The starting design is an 81-residue minibinder that lays two helices and their connecting loop along a helical target, the flagellar protein FliJ from the Bacteroidota/Chlorobiota group. Every structure here is a prediction, and every statement about binding is inferred from those structures, with nothing measured.

Target sequence: MFNIEEMLDKIEGNTDKIADILACEGRLDIEQIKELSNLYDKRQEMLDGLKEWYKTEEAIEYFKKKENTFEKRITAITDKDKKQLDNIEKRANDLKSKLKEMRKQKSVLIYSKEI

Starting design: DDYKFIIIIMLPNAFTKALIFIIVSIEQDEDDSDEAEDSLDDFLDPIKEFKKAIDKGDSEKKLEPLLIKFMKIYDKIKDDD

Predicted structure:
Amino acid sequence: MFNIEEMLDKIEGNTDKIADILACEGRLDIEQIKELSNLYDKRQEMLDGLKEWYKTEEAIEYFKKKENTFEKRITAITDKDKKQLDNIEKRANDLKSKLKEMRKQKSVLIYSKEI
Amino acid sequence: DDYKFIIIIMLPNAFTKALIFIIVSIEQDEDDSDEAEDSLDDFLDPIKEFKKAIDKGDSEKKLEPLLIKFMKIYDKIKDDD
Repeated sequence: MFNIEEMLDKIEGNTDKIADILACEGRLDIEQIKELSNLYDKRQEMLDGLKEWYKTEEAIEYFKKKENTFEKRITAITDKDKKQLDNIEKRANDLKSKLKEMRKQKSVLIYSKEI
Repeated sequence: DDYKFIIIIMLPNAFTKALIFIIVSIEQDEDDSDEAEDSLDDFLDPIKEFKKAIDKGDSEKKLEPLLIKFMKIYDKIKDDD
């Protein structure tokens, strides 16, 4: 039996674990990468379940209740997701800057050897 | 517009996982090529577009094709085992 409040709890807890790993400074090690991959795969399964639940008659009855908390619960989760996107974008942009610096240094070295 | 919320919560998951795998691959191989930078931009640009779409309140009709597109990219990365 699908329980929407339990599913949202699991998705939020999963989101918090992802945030904890991504908050670490420096390169992610192999164990952190494996844990992230597992967390995102499990998150995808839960989100697919939520999508299928939305199609059910139980979901229709749930949304008829004007006092349901679904929108507040989803918004809290997506606000955390936005923070994770920002963290990952920062990691990617820092890596881009590092790649540009490395190529610049290699080009200078090659040129100086030919002169 | 409750289905829109489902799309919104699903879309970051695909982008984030794909970008993490690209970052890890570049770091492990110490790949400083133009192709590595292009790979990072291929995912950074869509994330910016997603953020703009959310800020504008774009409809699910605009968001769902983006989700489908990036789930296909996610599936390709997953198959690189």

The binder's first helix runs from target Y54 and F63, past Y40, to L95 and L99, making mostly nonpolar contacts. Its loop and second helix bring acidic side chains to target K96, K100, R103 and K106. Each mutant changes binder residues in the running best, initially the starting design, and is compared with it.

Problem: What does T16→S/K17→H do?

Solution: Computed binding stays about level, and the starting design remains the running best. Both new residues still touch target Y40, but serine loses target I88 and histidine loses the salt bridge to target D41. A new bridge from binder E30 to target R27 may compensate.

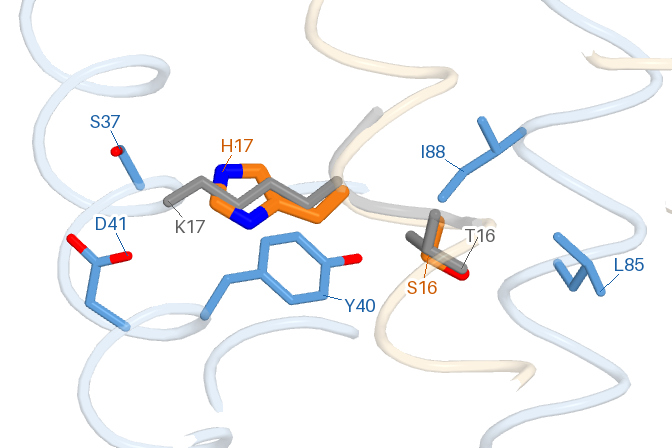
T16→S/K17→H near target Y40, D41 and I88, with old side chains gray, new ones orange and target residues blue. These views use one predicted model apiece and draw its polar contacts as dashes; the text follows the consensus of the predictions, so the two can differ.

Problem: How does K17→H/D32→K fare?

Solution: This mutant is predicted to bind more weakly. Position 17 again loses its salt bridge. Binder D32 paired with target K106 and hydrogen-bonded to target R103 through the backbone, whereas lysine makes no lasting contact, plausibly repelled by these positive neighbours.

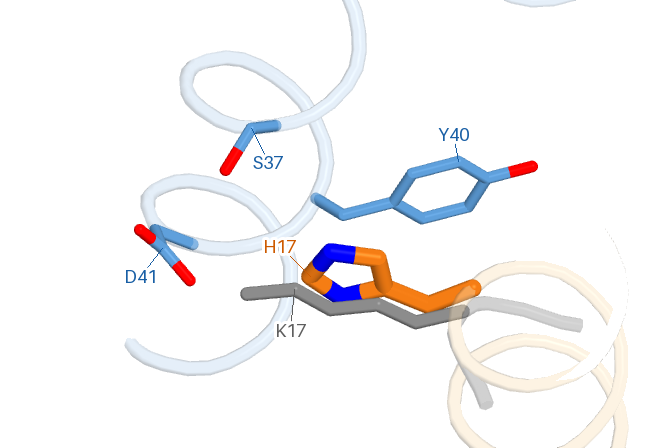
K17→H beside target S37, Y40 and D41.

Problem: What follows from D2→S/E30→I?

Solution: The modelled interface is about as good as before, so neither change is kept. Serine retains target F63 but loses Y54. Isoleucine settles against target K98, L99 and M102, while binder D32 loses its bridge to target K106. Gains and losses may cancel.

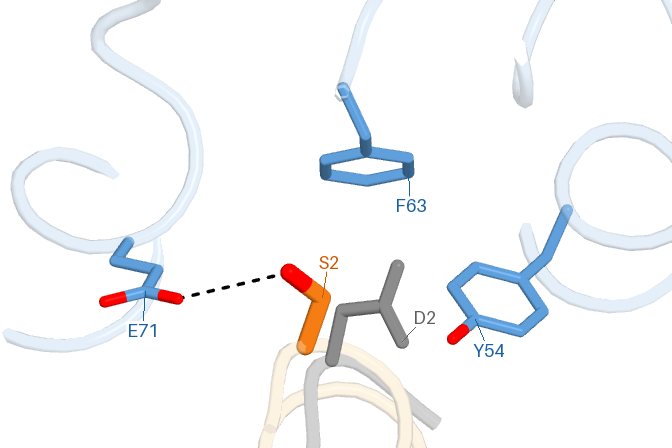
D2→S with target Y54 and F63.

Problem: How does the model treat F5→M/S33→A?

Solution: Computed binding goes down. Methionine touches target E71 and I74, as phenylalanine did. Alanine trades a backbone hydrogen bond with target R103 for contact with L99, and binder D32 loses target M102 and K106. A disturbed loop could be responsible, though neither change is isolated.

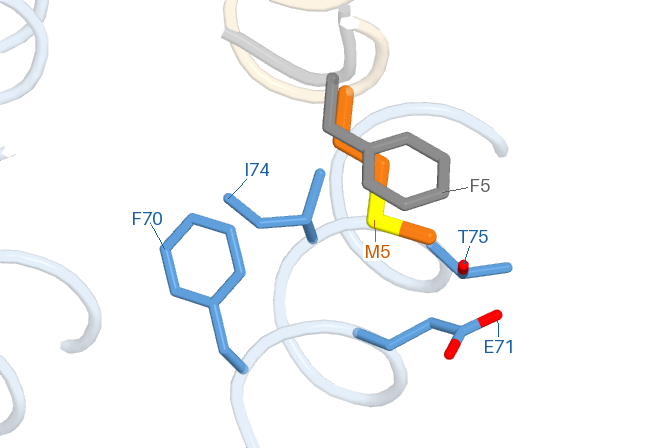
F5→M near target E71 and I74.

Problem: What is the effect of I20→Y/D41→E?

Solution: The mutant is less likely to bind, by the model. Glutamate preserves the salt bridge to target K96. Tyrosine keeps target L36 and I88 and reaches L22 and L28, but leaves Y40, suggesting that its large ring sits awkwardly here.

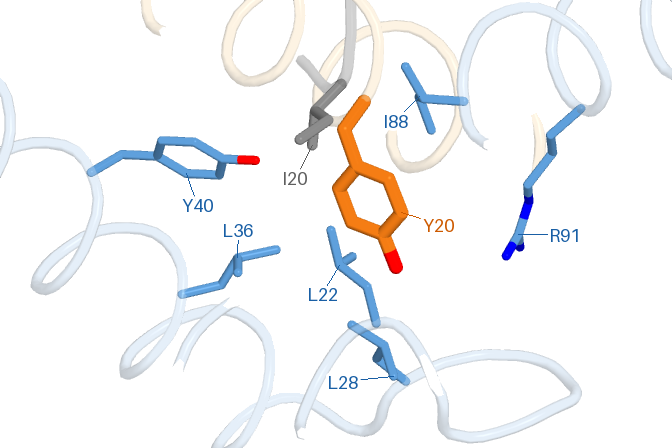
I20→Y among target L22, L28, L36, Y40 and I88.

Problem: What happens with I20→L/E27→L?

Solution: The modelled interface improves, and this mutant becomes the running best. L20 keeps isoleucine's contacts with target L36, Y40 and I88 and adds S37. L27 gives up a backbone hydrogen bond to target R27 and only grazes I30, I33 and L95. Leucine favors helices and may suit these nonpolar surroundings, but the credit cannot be divided.

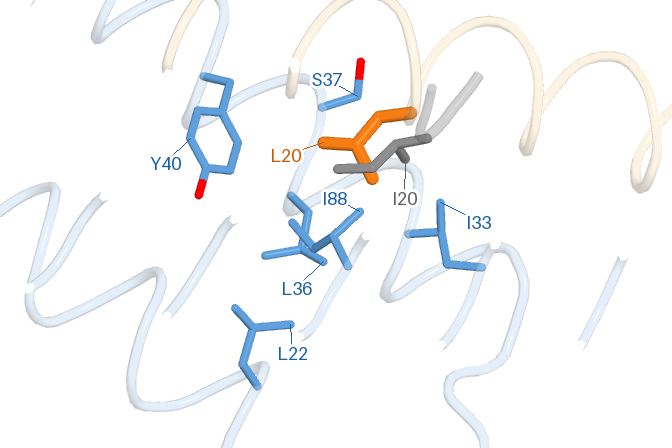
I20→L among target L36, S37, Y40 and I88.

Problem: Where does Y3→L/F50→Y lead?

Solution: This mutant is predicted to bind more tightly and takes over as the running best, now carrying four changes. Neither old residue held steady contact in the previous running best. L3 rests against target Y54, adding a backbone hydrogen bond, and Y50 lies against target K82 and L85. Both helices gain a foothold, and either could explain the result.

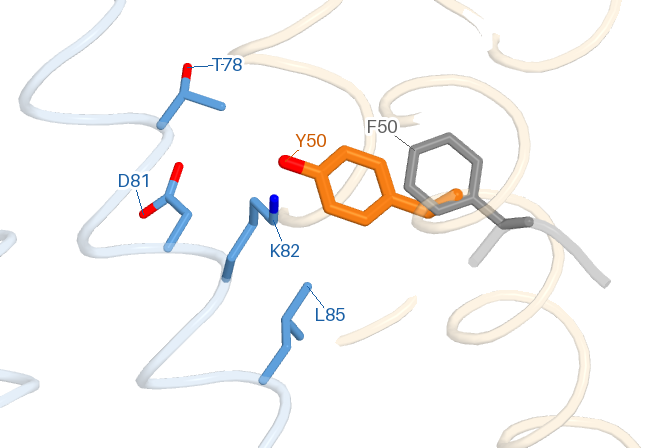
F50→Y beside target K82 and L85.

Problem: What comes of N13→P/K48→P?

Solution: Computed binding goes down sharply, and the model cannot place the binder with confidence. N13 had hydrogen-bonded to target Q44 and the backbone of Y40, while K48 hardly reached the target. Proline cannot donate hydrogen bonds, and one inside each helix probably disrupts the fold.

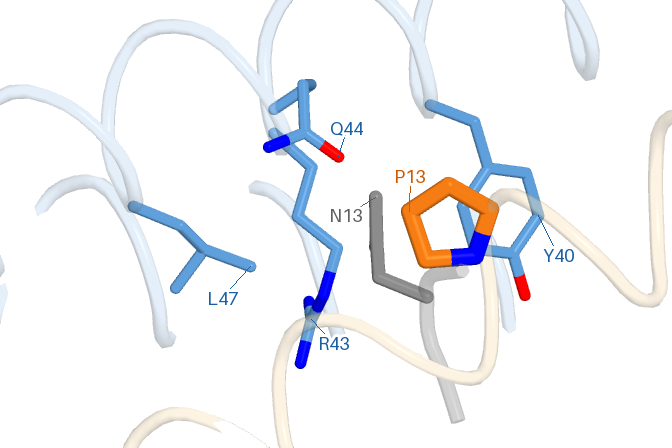
N13→P with target Y40, R43, Q44 and L47.

Problem: How does K17→H/V24→L compare?

Solution: The mutant is far less likely to bind, by the model. Histidine replaces the salt bridge to target D41 with hydrogen bonds to S37 and D41. Leucine touches target I33 and K34, just as valine did. Lost charge or added bulk may matter, but these contacts hardly explain so large a drop.

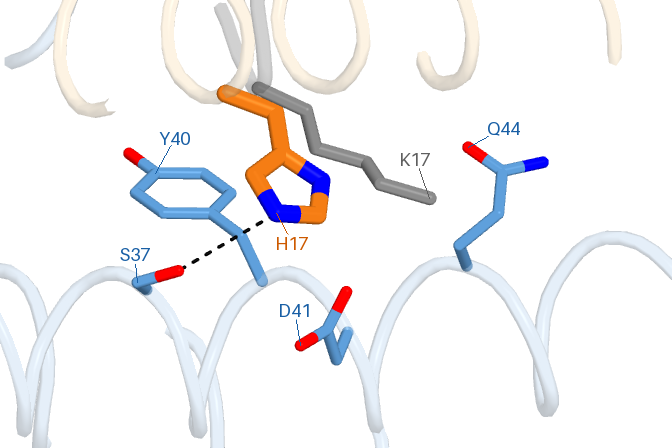
K17→H near target S37, Y40 and D41.

Problem: What does L20→A/K48→T bring?

Solution: The modelled interface deteriorates greatly, and the binder shifts position. L20 nestled among target I33, L36, S37 and Y40, whereas alanine only brushes I33. Position 48 remains peripheral, so the emptied space at position 20 is the likelier cause.

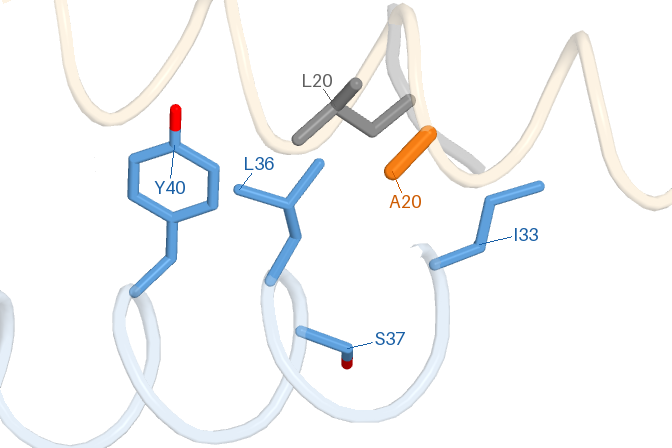
L20→A among target I33, L36, S37 and Y40.

Problem: What does T16→S/K17→H do in the present running best?

Solution: Now the pair is predicted to bind much more weakly. Serine keeps target Y40, and histidine hydrogen-bonds to target S37 but forms no salt bridge with D41. Binder N13 also loses its bond to the target Y40 backbone. Changes tolerated in one design can evidently be costly in a close relative.

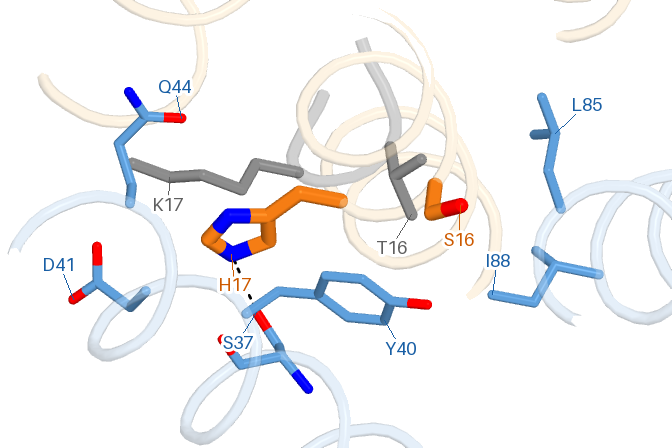
T16→S/K17→H near target S37, Y40 and D41.

Problem: What results from L40→F/L44→Y?

Solution: Computed binding goes down steeply. On the second helix, phenylalanine keeps target K96 but exchanges L95 for A92 and N93. Tyrosine hydrogen-bonds to target E89 and loses A92. The rings may be too bulky to let this helix sit as the leucines did.

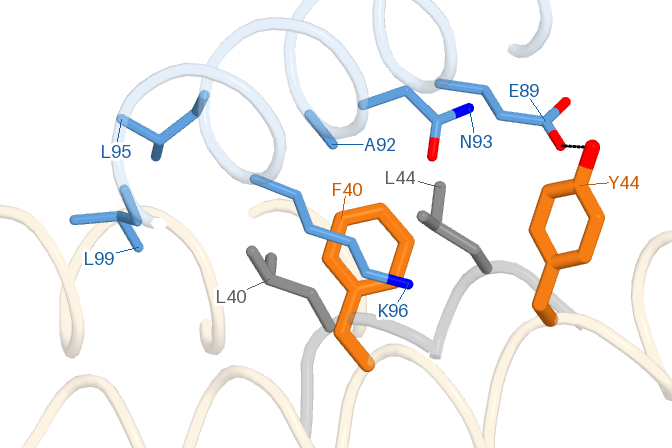
L40→F/L44→Y along target E89, A92, L95 and K96.

Problem: How does the model respond to F5→N/N13→S?

Solution: It rates the mutant far less likely to bind and finds no reliable placement. F5 had covered target E71 and I74, and N13 had hydrogen-bonded to target Y40 and Q44. Asparagine offers little nonpolar surface and serine has a shorter reach, so both anchors may weaken.

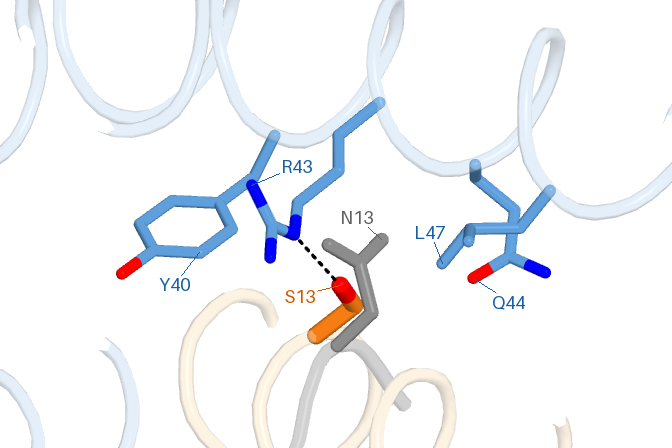
N13→S with target Y40, R43, Q44 and L47.

Problem: What is the outcome of E37→D/L40→E?

Solution: The modelled interface deteriorates severely, leaving the binder's position uncertain. E37 had formed salt bridges with target K100 and R103, which the shorter aspartate may struggle to reach. Glutamate at position 40 puts a charge where leucine met target L95 and K96, probably spoiling nonpolar packing.

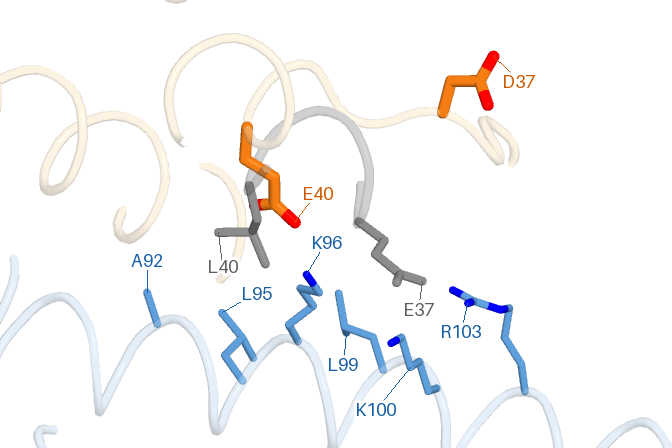
E37→D/L40→E laid onto the running best's pose, near target L95, K96, K100 and R103.

Problem: What about L20→D/D32→Q?

Solution: Predicted binding is far weaker, with no dependable arrangement of the two chains. Aspartate would bury a charge where leucine met target I33, L36 and Y40. Neutral glutamine cannot reproduce the loop's salt bridge to target K106. Either could contribute.

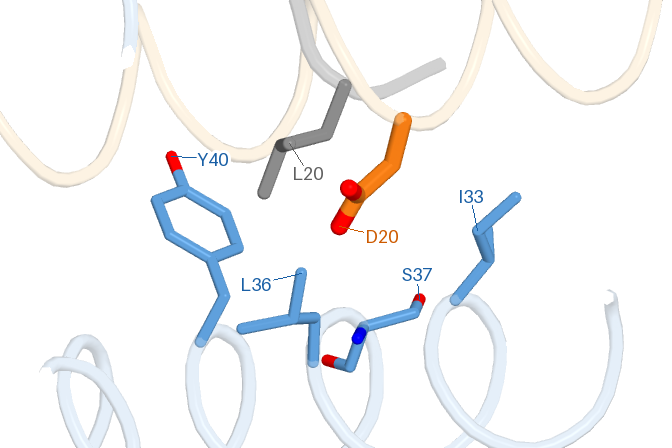
L20→D among target I33, L36, S37 and Y40.

Problem: How does D2→P/P46→I turn out?

Solution: Computed binding goes down. Position 2 moves from target F63 to Y54, and position 46 makes no sustained target contact before or after. Binder I8 loses target T78, and binder P12 loses target D81 and L85, so the first helix may sit differently.

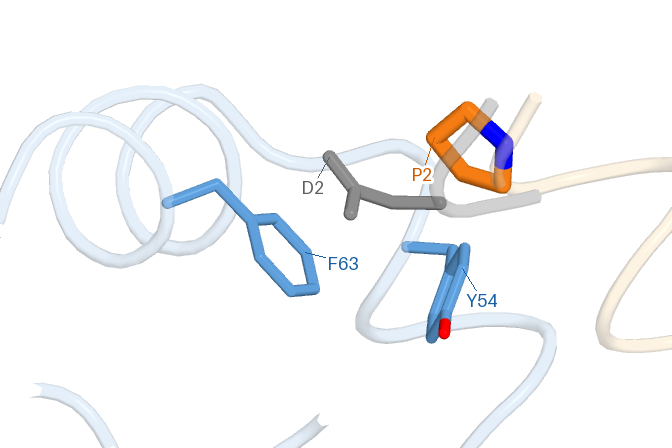
D2→P beside target Y54 and F63.

Problem: What does the model make of D34→W/L40→W?

Solution: The mutant is predicted to bind far more weakly. W34 touches target R103 but cannot form aspartate's salt bridge. W40 keeps target L95 and K96 and adds A92, yet the distant binder I6 and I9 lose target F70 and I74. The extra bulk may disturb the overall fit.

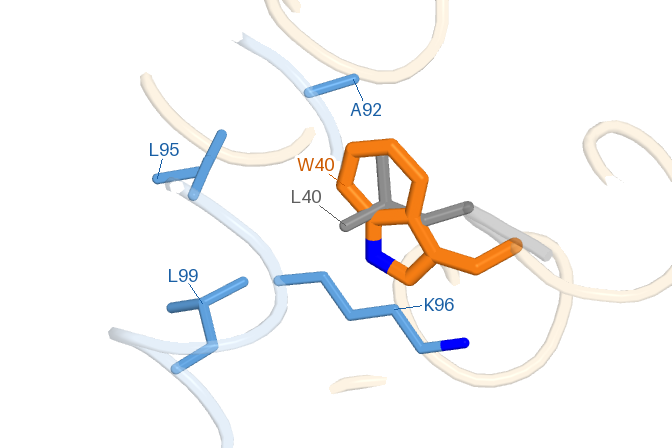
L40→W near target A92, L95 and K96.

Problem: What is the result of D2→S/D34→E?

Solution: Computed binding is essentially unchanged, and the running best stands. Serine touches target F63 as aspartate did. Glutamate loses the salt bridge to target R103 and scarcely reaches it, suggesting that this bridge is dispensable, perhaps because binder E37 also pairs with R103.

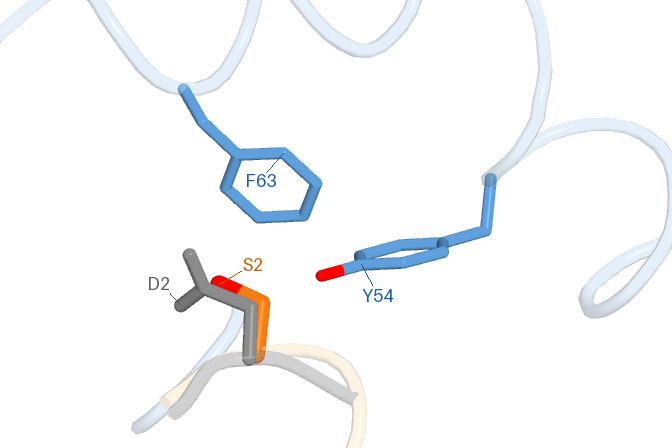
D2→S with target Y54 and F63.

The overall best carries Y3→L/I20→L/E27→L/F50→Y. Its interface is modelled with confidence, and it is predicted to bind much more tightly than the starting design.

Final design: DDLKFIIIIMLPNAFTKALLFIIVSILQDEDDSDEAEDSLDDFLDPIKEYKKAIDKGDSEKKLEPLLIKFMKIYDKIKDDD

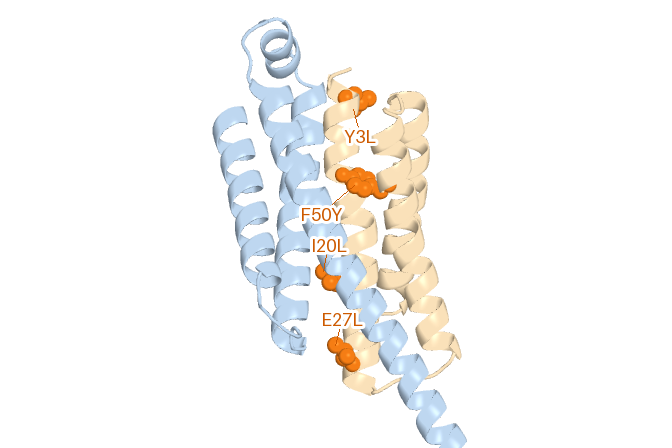
The final complex, with the target pale blue, the binder pale orange and side chains that differ from the start as orange spheres.

The predictions favor a long nonpolar face on the binder's first helix, including F5, I6, I9 and M10 against target L47, L50, Y54 and I74. Binder position 20 appears to want a medium-sized aliphatic side chain, best of all leucine, against target I33, L36 and Y40. On the second helix, leucines at binder positions 40 and 44 suit target A92, L95 and K96. Binder L3, L27 and Y50 belong to the favored combination, though their separate contributions are unknown.

The favored polar contacts are binder N13 hydrogen-bonding to target Y40 and Q44, binder K17 pairing with target D41, and acids at binder positions 32, 37 and 41 facing target K96, K100, R103 and K106. Binder positions 2 and 34 tolerate serine and glutamate, respectively.

Since changes came in pairs, the cautions are inferences. The predictions argue against prolines at binder positions 13 and 48, a tiny, charged or aromatic residue at 20, rings or charge at 40, lysine at 32, and histidine at 17 in the final design.